Student: The target is an HD domain-containing protein from Xanthomonadaceae: MSLVLPAASAAVPSADDAALGVLAAALDQRDPGTGAHCDRVGQLAALVGTHCDLDRRALGDLALAARFHDVGKIGIPDDVLLASRALGAEDWDVMRTHVVRGERLFLATAREDAGRVARLIRHHHEAVDGSGYPDGLRGAQIPLECRVLSLVDAFDAMTSQRPYRAPMPVRDAMRRLGDAVGHQLDADVFAVFERLLPRVQALLA

The starting nanobody, numbered sequentially, is: EVQLVESGGGLVQAGGSLRLSCVASGIDIGTSKLAWYRQPPGNERDWVATIWLSGTKYADSVKGRFTVSRDNAKNTLYLQMNSLEPEDTATYYCWDFDELIWGQGTLVTVSS

Co-folded model of the target and the binder:
Amino acid sequence: MSLVLPAASAAVPSADDAALGVLAAALDQRDPGTGAHCDRVGQLAALVGTHCDLDRRALGDLALAARFHDVGKIGIPDDVLLASRALGAEDWDVMRTHVVRGERLFLATAREDAGRVARLIRHHHEAVDGSGYPDGLRGAQIPLECRVLSLVDAFDAMTSQRPYRAPMPVRDAMRRLGDAVGHQLDADVFAVFERLLPRVQALLA
Amino acid sequence: EVQLVESGGGLVQAGGSLRLSCVASGIDIGTSKLAWYRQPPGNERDWVATIWLSGTKYADSVKGRFTVSRDNAKNTLYLQMNSLEPEDTATYYCWDFDELIWGQGTLVTVSS
């Protein structure tokens, strides 16, 4: 069995690719298990995003956002993460959230796509009724990629093996997603996901 | 397994105050993304306030009157409601953004 051609011809990653590799490794060290979660979320996001008519560029941006949506957790000190109360003023805390930190980290890569992907990282916790953060965007103000990401991320979190609880049955997860439509989740994205459910289950089997 | 249980509702005169509690089990409230919503009689649930790792955000209708906070040792989310008005009459629910579950609700009635 020859191993020469694939291994020997592997190009040195570009500086852009190397920066992502460093971020991925740092995130995995801070939050073990995040790699498998992000891989599943990436697969789901690609399937759902395609059927929400995202174009090829948007799907690429979504794939990176899915991989790195929690990258801002790298830089949050334990004492900030464990703070027992918020101190009030709504806007001062935005700069300390992991989504804003993740936005800054991804911008710092200076990649051609950095602005687009960083924007998705910033907004992946917005809720369609404006109850999310950091900016309180509503409905279509939230990038469609984020509305897709929010839904598939929630589904994976409910249906995947976790250290502290058994995976939720798909039927129960779908009911909970449906209960979130109109305040946290986008109704049109949920309708697409619901139609794709057999393919979702096949993809993750 | 994951459960949110609200309490502290009741009847209060306009201008009064109440503190609601939402006791969580099966999650760590200190790292959770949680919100308070309210459902006025005959109406949809309206967003009231959100709390996450180190931030809070409020609906315009309650800014300056309501404060959300948490006690990690008791795994409890609080809503301090001051200067209550009859329009604040509603069933108040806590919501978990990650688990996508509601509590059972606690009724607040503000009389004029």

All structures here, and all verdicts on whether binding rises, falls or holds, are computed rather than measured.

What happens on changing the binder's tryptophan 52 to glutamate?

Tutor: Computed binding goes down. Trp52, in CDR2, rests against the target's Tyr133, while the glutamate variant cannot be placed reliably. A small, charged side chain probably makes a poor substitute for that aromatic surface.

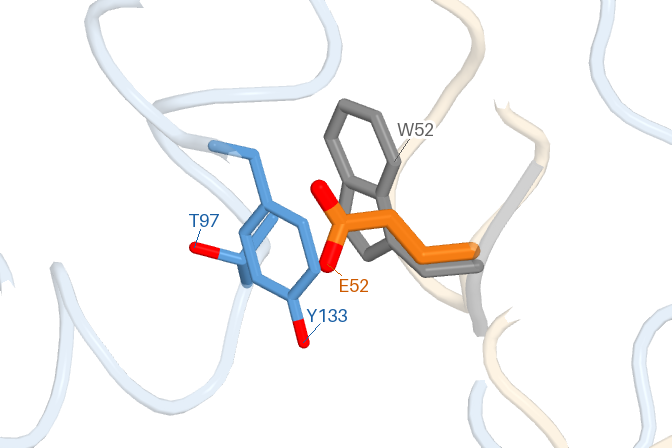
Tryptophan 52 to glutamate, overlaid on the earlier pose near Thr97 and Tyr133, with the old side chain gray, the new orange and target residues blue. Only one of the repeated predictions is pictured each time, with dashes for its possible hydrogen bonds; the text counts only contacts that most of the models share.

Student: How about serine 54 to glutamate with leucine 100 to phenylalanine?

Tutor: Computed binding goes up sharply, making this the parent sequence. In CDR2, Ser54 only grazes the target's Asp93, whereas Glu54 lies against its Arg96 and Thr97. In CDR3, Phe100 keeps leucine's contacts with target Arg176, Leu177 and Ala180, loses Met158, and adds Ala154, Gln184 and Leu185. The pose shifts, bringing the binder's Phe97 against target Ser131. Fuller packing in a largely hydrophobic pocket may help, but neither change is tested alone.

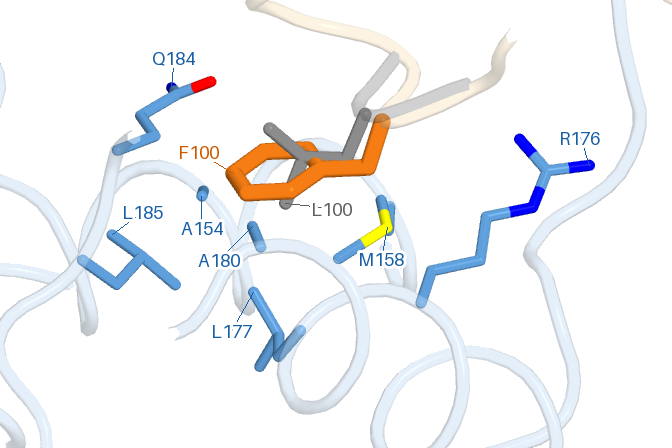
Leucine 100 to phenylalanine, among target Ala154, Met158, Leu177, Ala180 and Leu185.

Student: And lysine 33 to glutamine?

Tutor: Computed binding goes up, and Gln33 joins the parent sequence. This CDR1 position keeps touching the target's Tyr133 but leaves its His125. Losing a contact doesn't explain a gain; perhaps a neutral amide is easier to bury here than a positive charge.

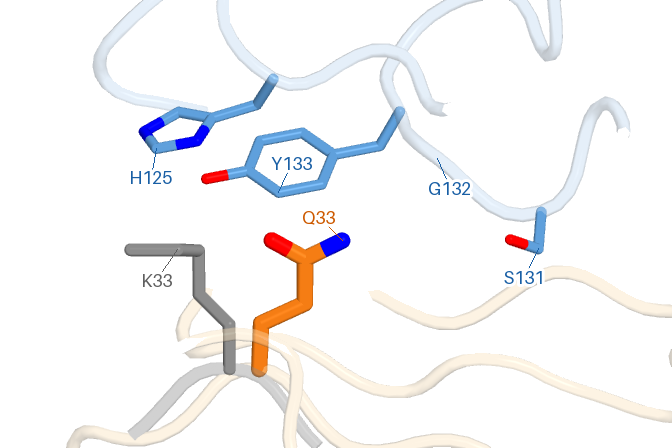
Lysine 33 to glutamine, near target His125 and Tyr133.

Student: What about lysine 57 to tryptophan with tryptophan 95 to tyrosine?

Tutor: Down goes computed binding. In CDR2, Lys57 skims the target loop around Gly130, while Trp57 reaches target Trp92 and hydrogen-bonds to the Ser131 backbone. In CDR3, Tyr95 keeps the hydrogen bond to target Gln184 but loses Ala180 and His183. The binder moves, gaining contacts elsewhere but breaking those of its Gln33, Thr50 and Trp52 with target Tyr133, Ser131 and Thr97, respectively. The new contacts apparently don't compensate.

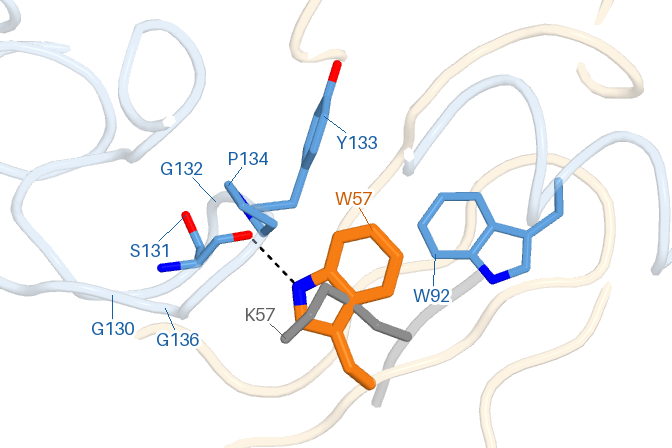
Lysine 57 to tryptophan, near target Trp92, Gly130 and Ser131.

Student: Suppose we change glutamate 54 to tyrosine and phenylalanine 100 to alanine?

Tutor: Computed binding goes down steeply, with no dependable pose. In the parent sequence, Glu54 also hydrogen-bonds to the target's His98 backbone, and Phe100 fills the pocket, now including Met158. Alanine would leave that pocket mostly empty, though either change could be responsible.

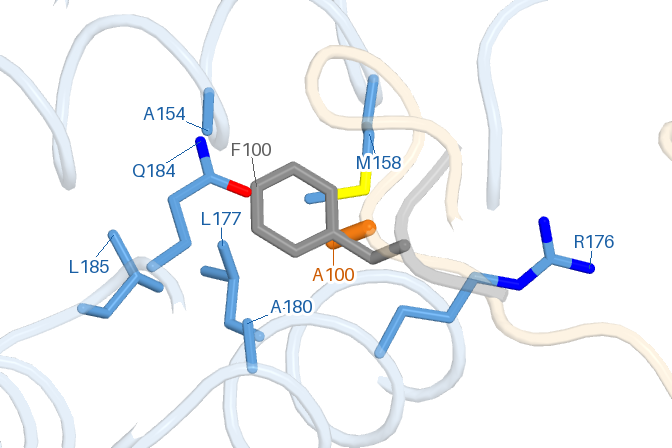
Phenylalanine 100 to alanine, among target Ala154, Met158, Leu177 and Leu185.

Student: What does glutamate 99 to arginine do?

Tutor: It sends computed binding far down. Glu99, in CDR3, forms salt bridges with the target's Arg165 and Arg176. Arginine keeps only the backbone hydrogen bond to Arg176, and probably turns charge attraction into repulsion.

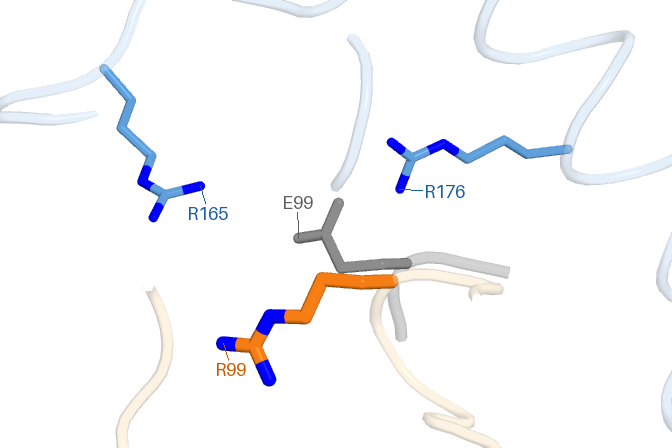
Glutamate 99 to arginine, beside target Arg165 and Arg176.

Student: And phenylalanine 97 to leucine?

Tutor: Computed binding goes down. Leucine keeps the packing and backbone hydrogen bond with target Gln184 but no longer reaches Ser131. As the pose moves, the binder's Trp52, Trp95 and Ile101 lose target Thr97, His183 and Arg176, respectively. The ring seems to brace the wider interface.

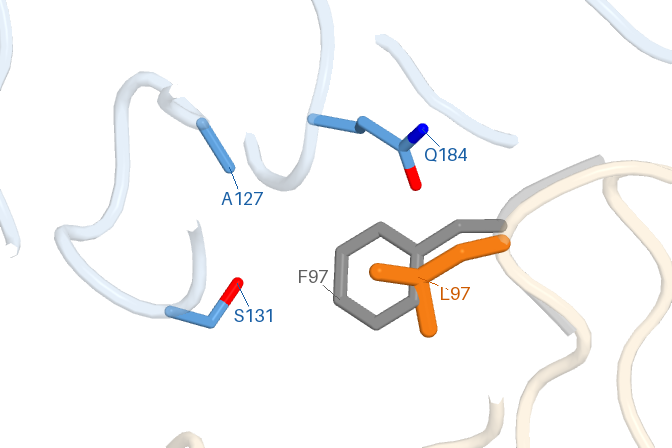
Phenylalanine 97 to leucine, near target Ser131 and Gln184.

Student: Does threonine 50 to glutamine matter?

Tutor: Yes, computed binding goes down a long way. This CDR2 position still hydrogen-bonds to the target's Ser131 backbone, and even adds packing there. But the binder shifts, separating its Gln33, Tyr37 and Trp52 from target Tyr133, Asp129 and Thr97, respectively. Glutamine may be too long for the gap.

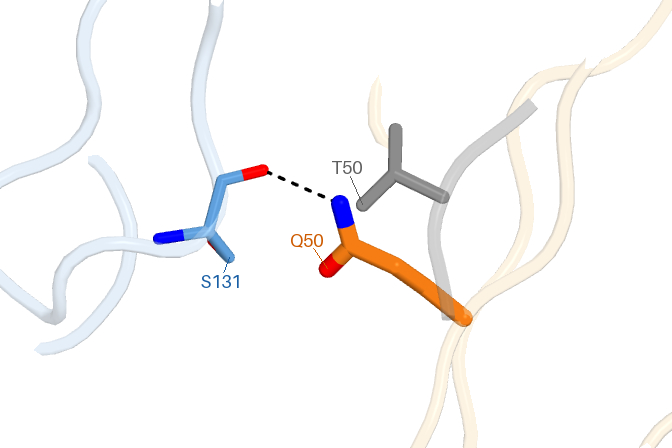
Threonine 50 to glutamine, beside target Ser131.

Student: What follows from lysine 57 to proline with phenylalanine 97 to tyrosine?

Tutor: A large drop in computed binding. Pro57 makes no lasting contact, and Tyr97 holds target Gln184 while trading packing on Ser131 for a hydrogen bond. The pose shifts, and the binder's Trp52 and Trp95 lose target Thr97 and His183. Proline may distort CDR2, or the added hydroxyl may crowd the interface.

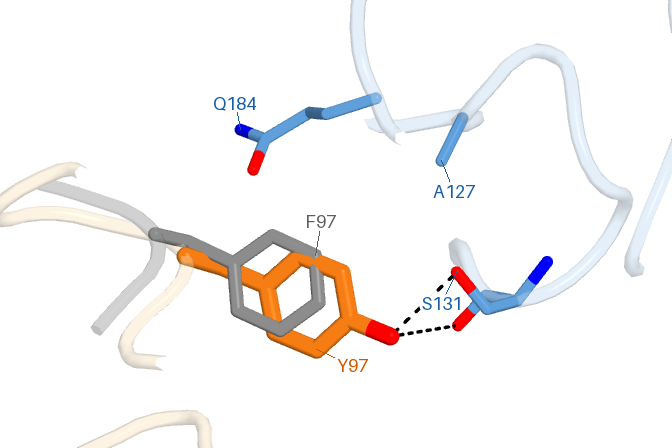
Phenylalanine 97 to tyrosine, near target Ala127, Ser131 and Gln184.

Student: How do glycine 30 to serine and phenylalanine 100 to methionine fare?

Tutor: Computed binding goes up, and both enter the parent sequence. Position 30, in CDR1, has no stable target contact either way. Met100 keeps the pocket contacts except Gln184, and the binder's Lys57 gains a hydrogen bond to the target's Gly130 backbone. Flexible methionine may fit more comfortably, but serine could contribute indirectly.

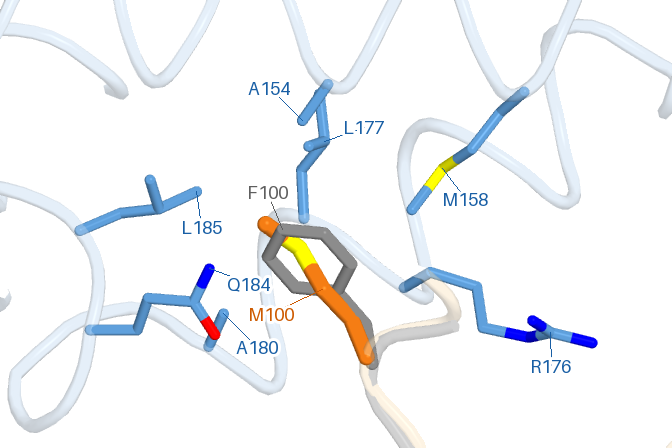
Phenylalanine 100 to methionine, among target Ala154, Met158, Leu177 and Leu185.

Student: And glutamine 33 to tyrosine with phenylalanine 97 to leucine?

Tutor: Computed binding goes down heavily, and no reliable pose emerges. The replaced residues touch target Tyr133, Ser131 and Gln184. Leu97 is unfavorable alone in an earlier step, and bulky Tyr33 may add crowding.

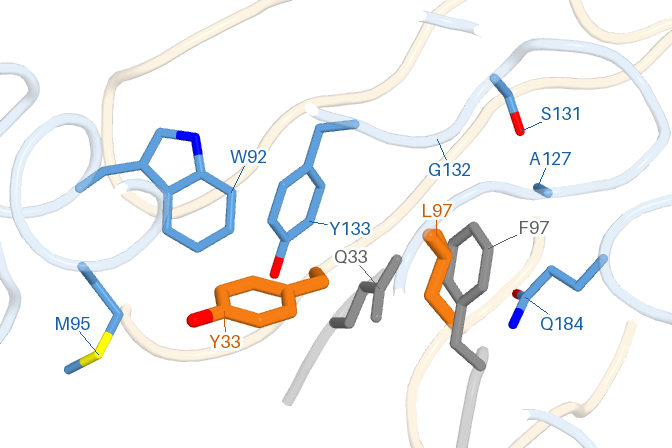
Glutamine 33 to tyrosine and phenylalanine 97 to leucine, near target Ser131, Tyr133 and Gln184.

Student: What about glutamate 99 to glutamine with methionine 100 to isoleucine?

Tutor: With these, computed binding goes down. Neutral Gln99 loses both salt bridges, keeping the backbone bond to target Arg176. Branched Ile100 touches only Arg176 and Ala180, apparently falling short of the rest of the pocket. The binder's Trp95 also loses target His183.

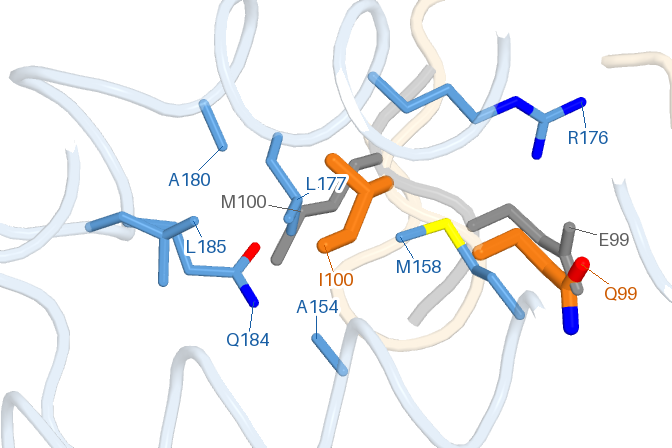
Glutamate 99 to glutamine and methionine 100 to isoleucine, near target Met158, Arg176 and Ala180.

Student: And glycine 55 to serine with glutamate 99 to proline?

Tutor: Computed binding goes far down, leaving the pose uncertain. Gly55, in CDR2, has no regular target contact to lose. Proline cannot form Glu99's salt bridges and may bend CDR3, although the serine's effect isn't isolated.

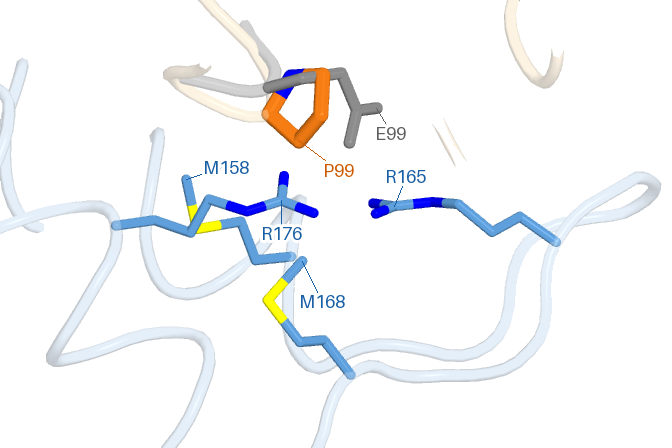
Glutamate 99 to proline, overlaid on the earlier pose near target Arg165 and Arg176.

Student: What happens with methionine 100 to arginine?

Tutor: Computed binding goes down drastically, without a trustworthy pose. Arginine has the length, but would presumably bury a charge among the target's Met158, Leu177 and Leu185, next to positive Arg176.

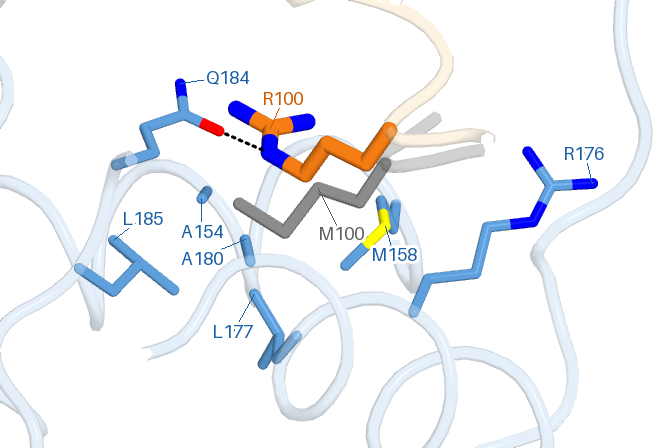
Methionine 100 to arginine, among target Met158, Arg176, Leu177 and Leu185.

Student: How about glutamine 33 to proline with methionine 100 to isoleucine?

Tutor: That pair takes computed binding far down. Pro33 still touches target Tyr133, Ile100 again reaches only Arg176 and Ala180, and the binder's Trp95 exchanges packing on target His183 for Gln184. An underfilled pocket is one likely cost; backbone strain from proline may be another.

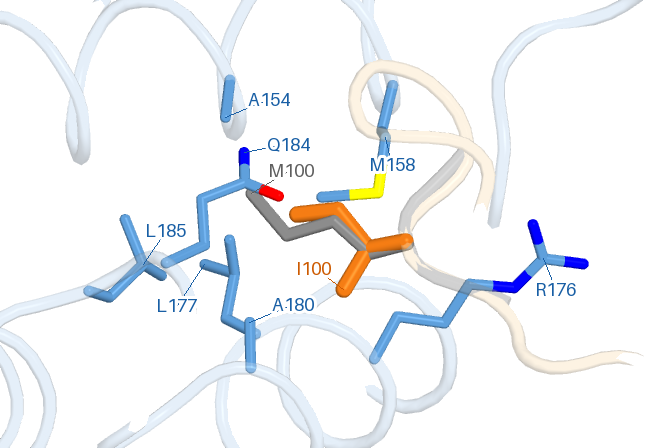
Methionine 100 to isoleucine, near target Ala154, Arg176, Ala180 and Leu185.

Student: And tryptophan 52 to alanine with glutamate 54 to lysine?

Tutor: Computed binding goes down markedly. Ala52 loses tryptophan's hydrogen bond to target Thr97 and its packing on Thr97 and Tyr133. Lys54 touches target Asp93 instead of Arg96, Thr97 and His98, perhaps repelled by the arginine. The binder's Thr31 gains target Trp92, while its Trp95 loses His183.

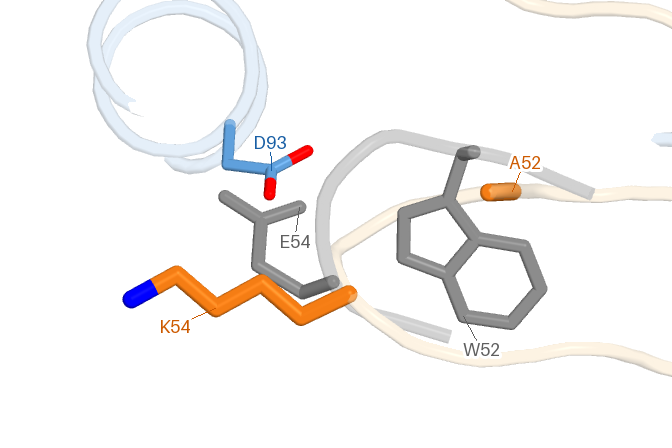
Tryptophan 52 to alanine and glutamate 54 to lysine near target Asp93, with the old binder overlaid on the new pose.

Student: What about phenylalanine 97 to glutamate with isoleucine 101 to leucine?

Tutor: Computed binding goes down sharply, and the binder cannot be positioned with confidence. A charge replaces the ring between target Ser131 and Gln184, which seems more disruptive than reshaping the CDR3 residue resting on target Arg176, but this step cannot separate them.

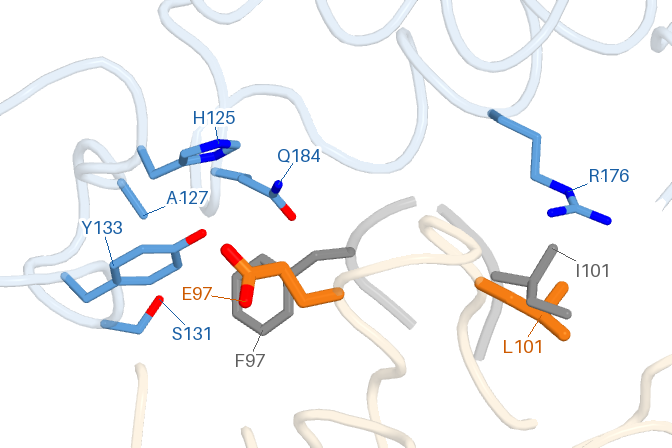
Phenylalanine 97 to glutamate and isoleucine 101 to leucine, near target Ser131, Arg176 and Gln184.

Student: Which design comes out best?

Tutor: The one carrying Ser30, Gln33, Glu54 and Met100, with a confidently modelled interface and computed binding far above the start: EVQLVESGGGLVQAGGSLRLSCVASGIDISTSQLAWYRQPPGNERDWVATIWLEGTKYADSVKGRFTVSRDNAKNTLYLQMNSLEPEDTATYYCWDFDEMIWGQGTLVTVSS

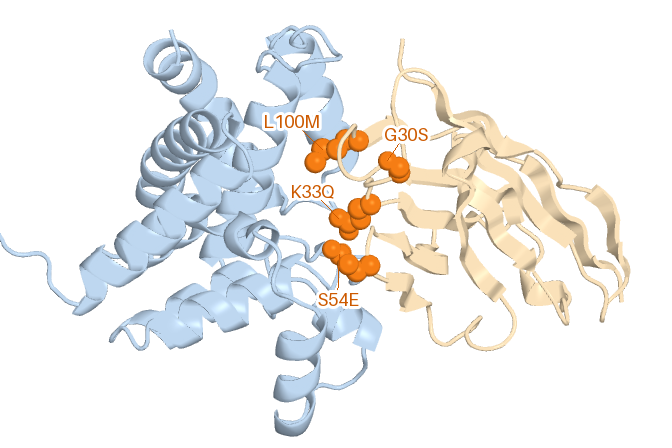
The final complex, with the target pale blue, the binder pale orange and side chains differing from the start as orange spheres.

Student: So what does this target want from a binder?

Tutor: In CDR3, the predictions favor a roomy hydrophobic residue at 100, methionine or phenylalanine, filling the pocket by target Met158, Leu177 and Leu185. They favor glutamate at 99 for the target's two arginines, and Phe97 and Trp95 against its Gln184.

Along the target's Asp129 to Tyr133 loop, they favor compact Thr50, aromatic Trp52 and neutral Gln33, with framework Tyr37 and Trp47, never varied, holding Ser131. Binder Glu54 appears to suit target Arg96 and His98.

They disfavor positive charge at 99 or 100, extra length at 50, and losing the rings at 52 or 97. Prolines and isoleucine at 100 also fare poorly, though only tested in pairs. An added contact seems worth little when it displaces several established ones.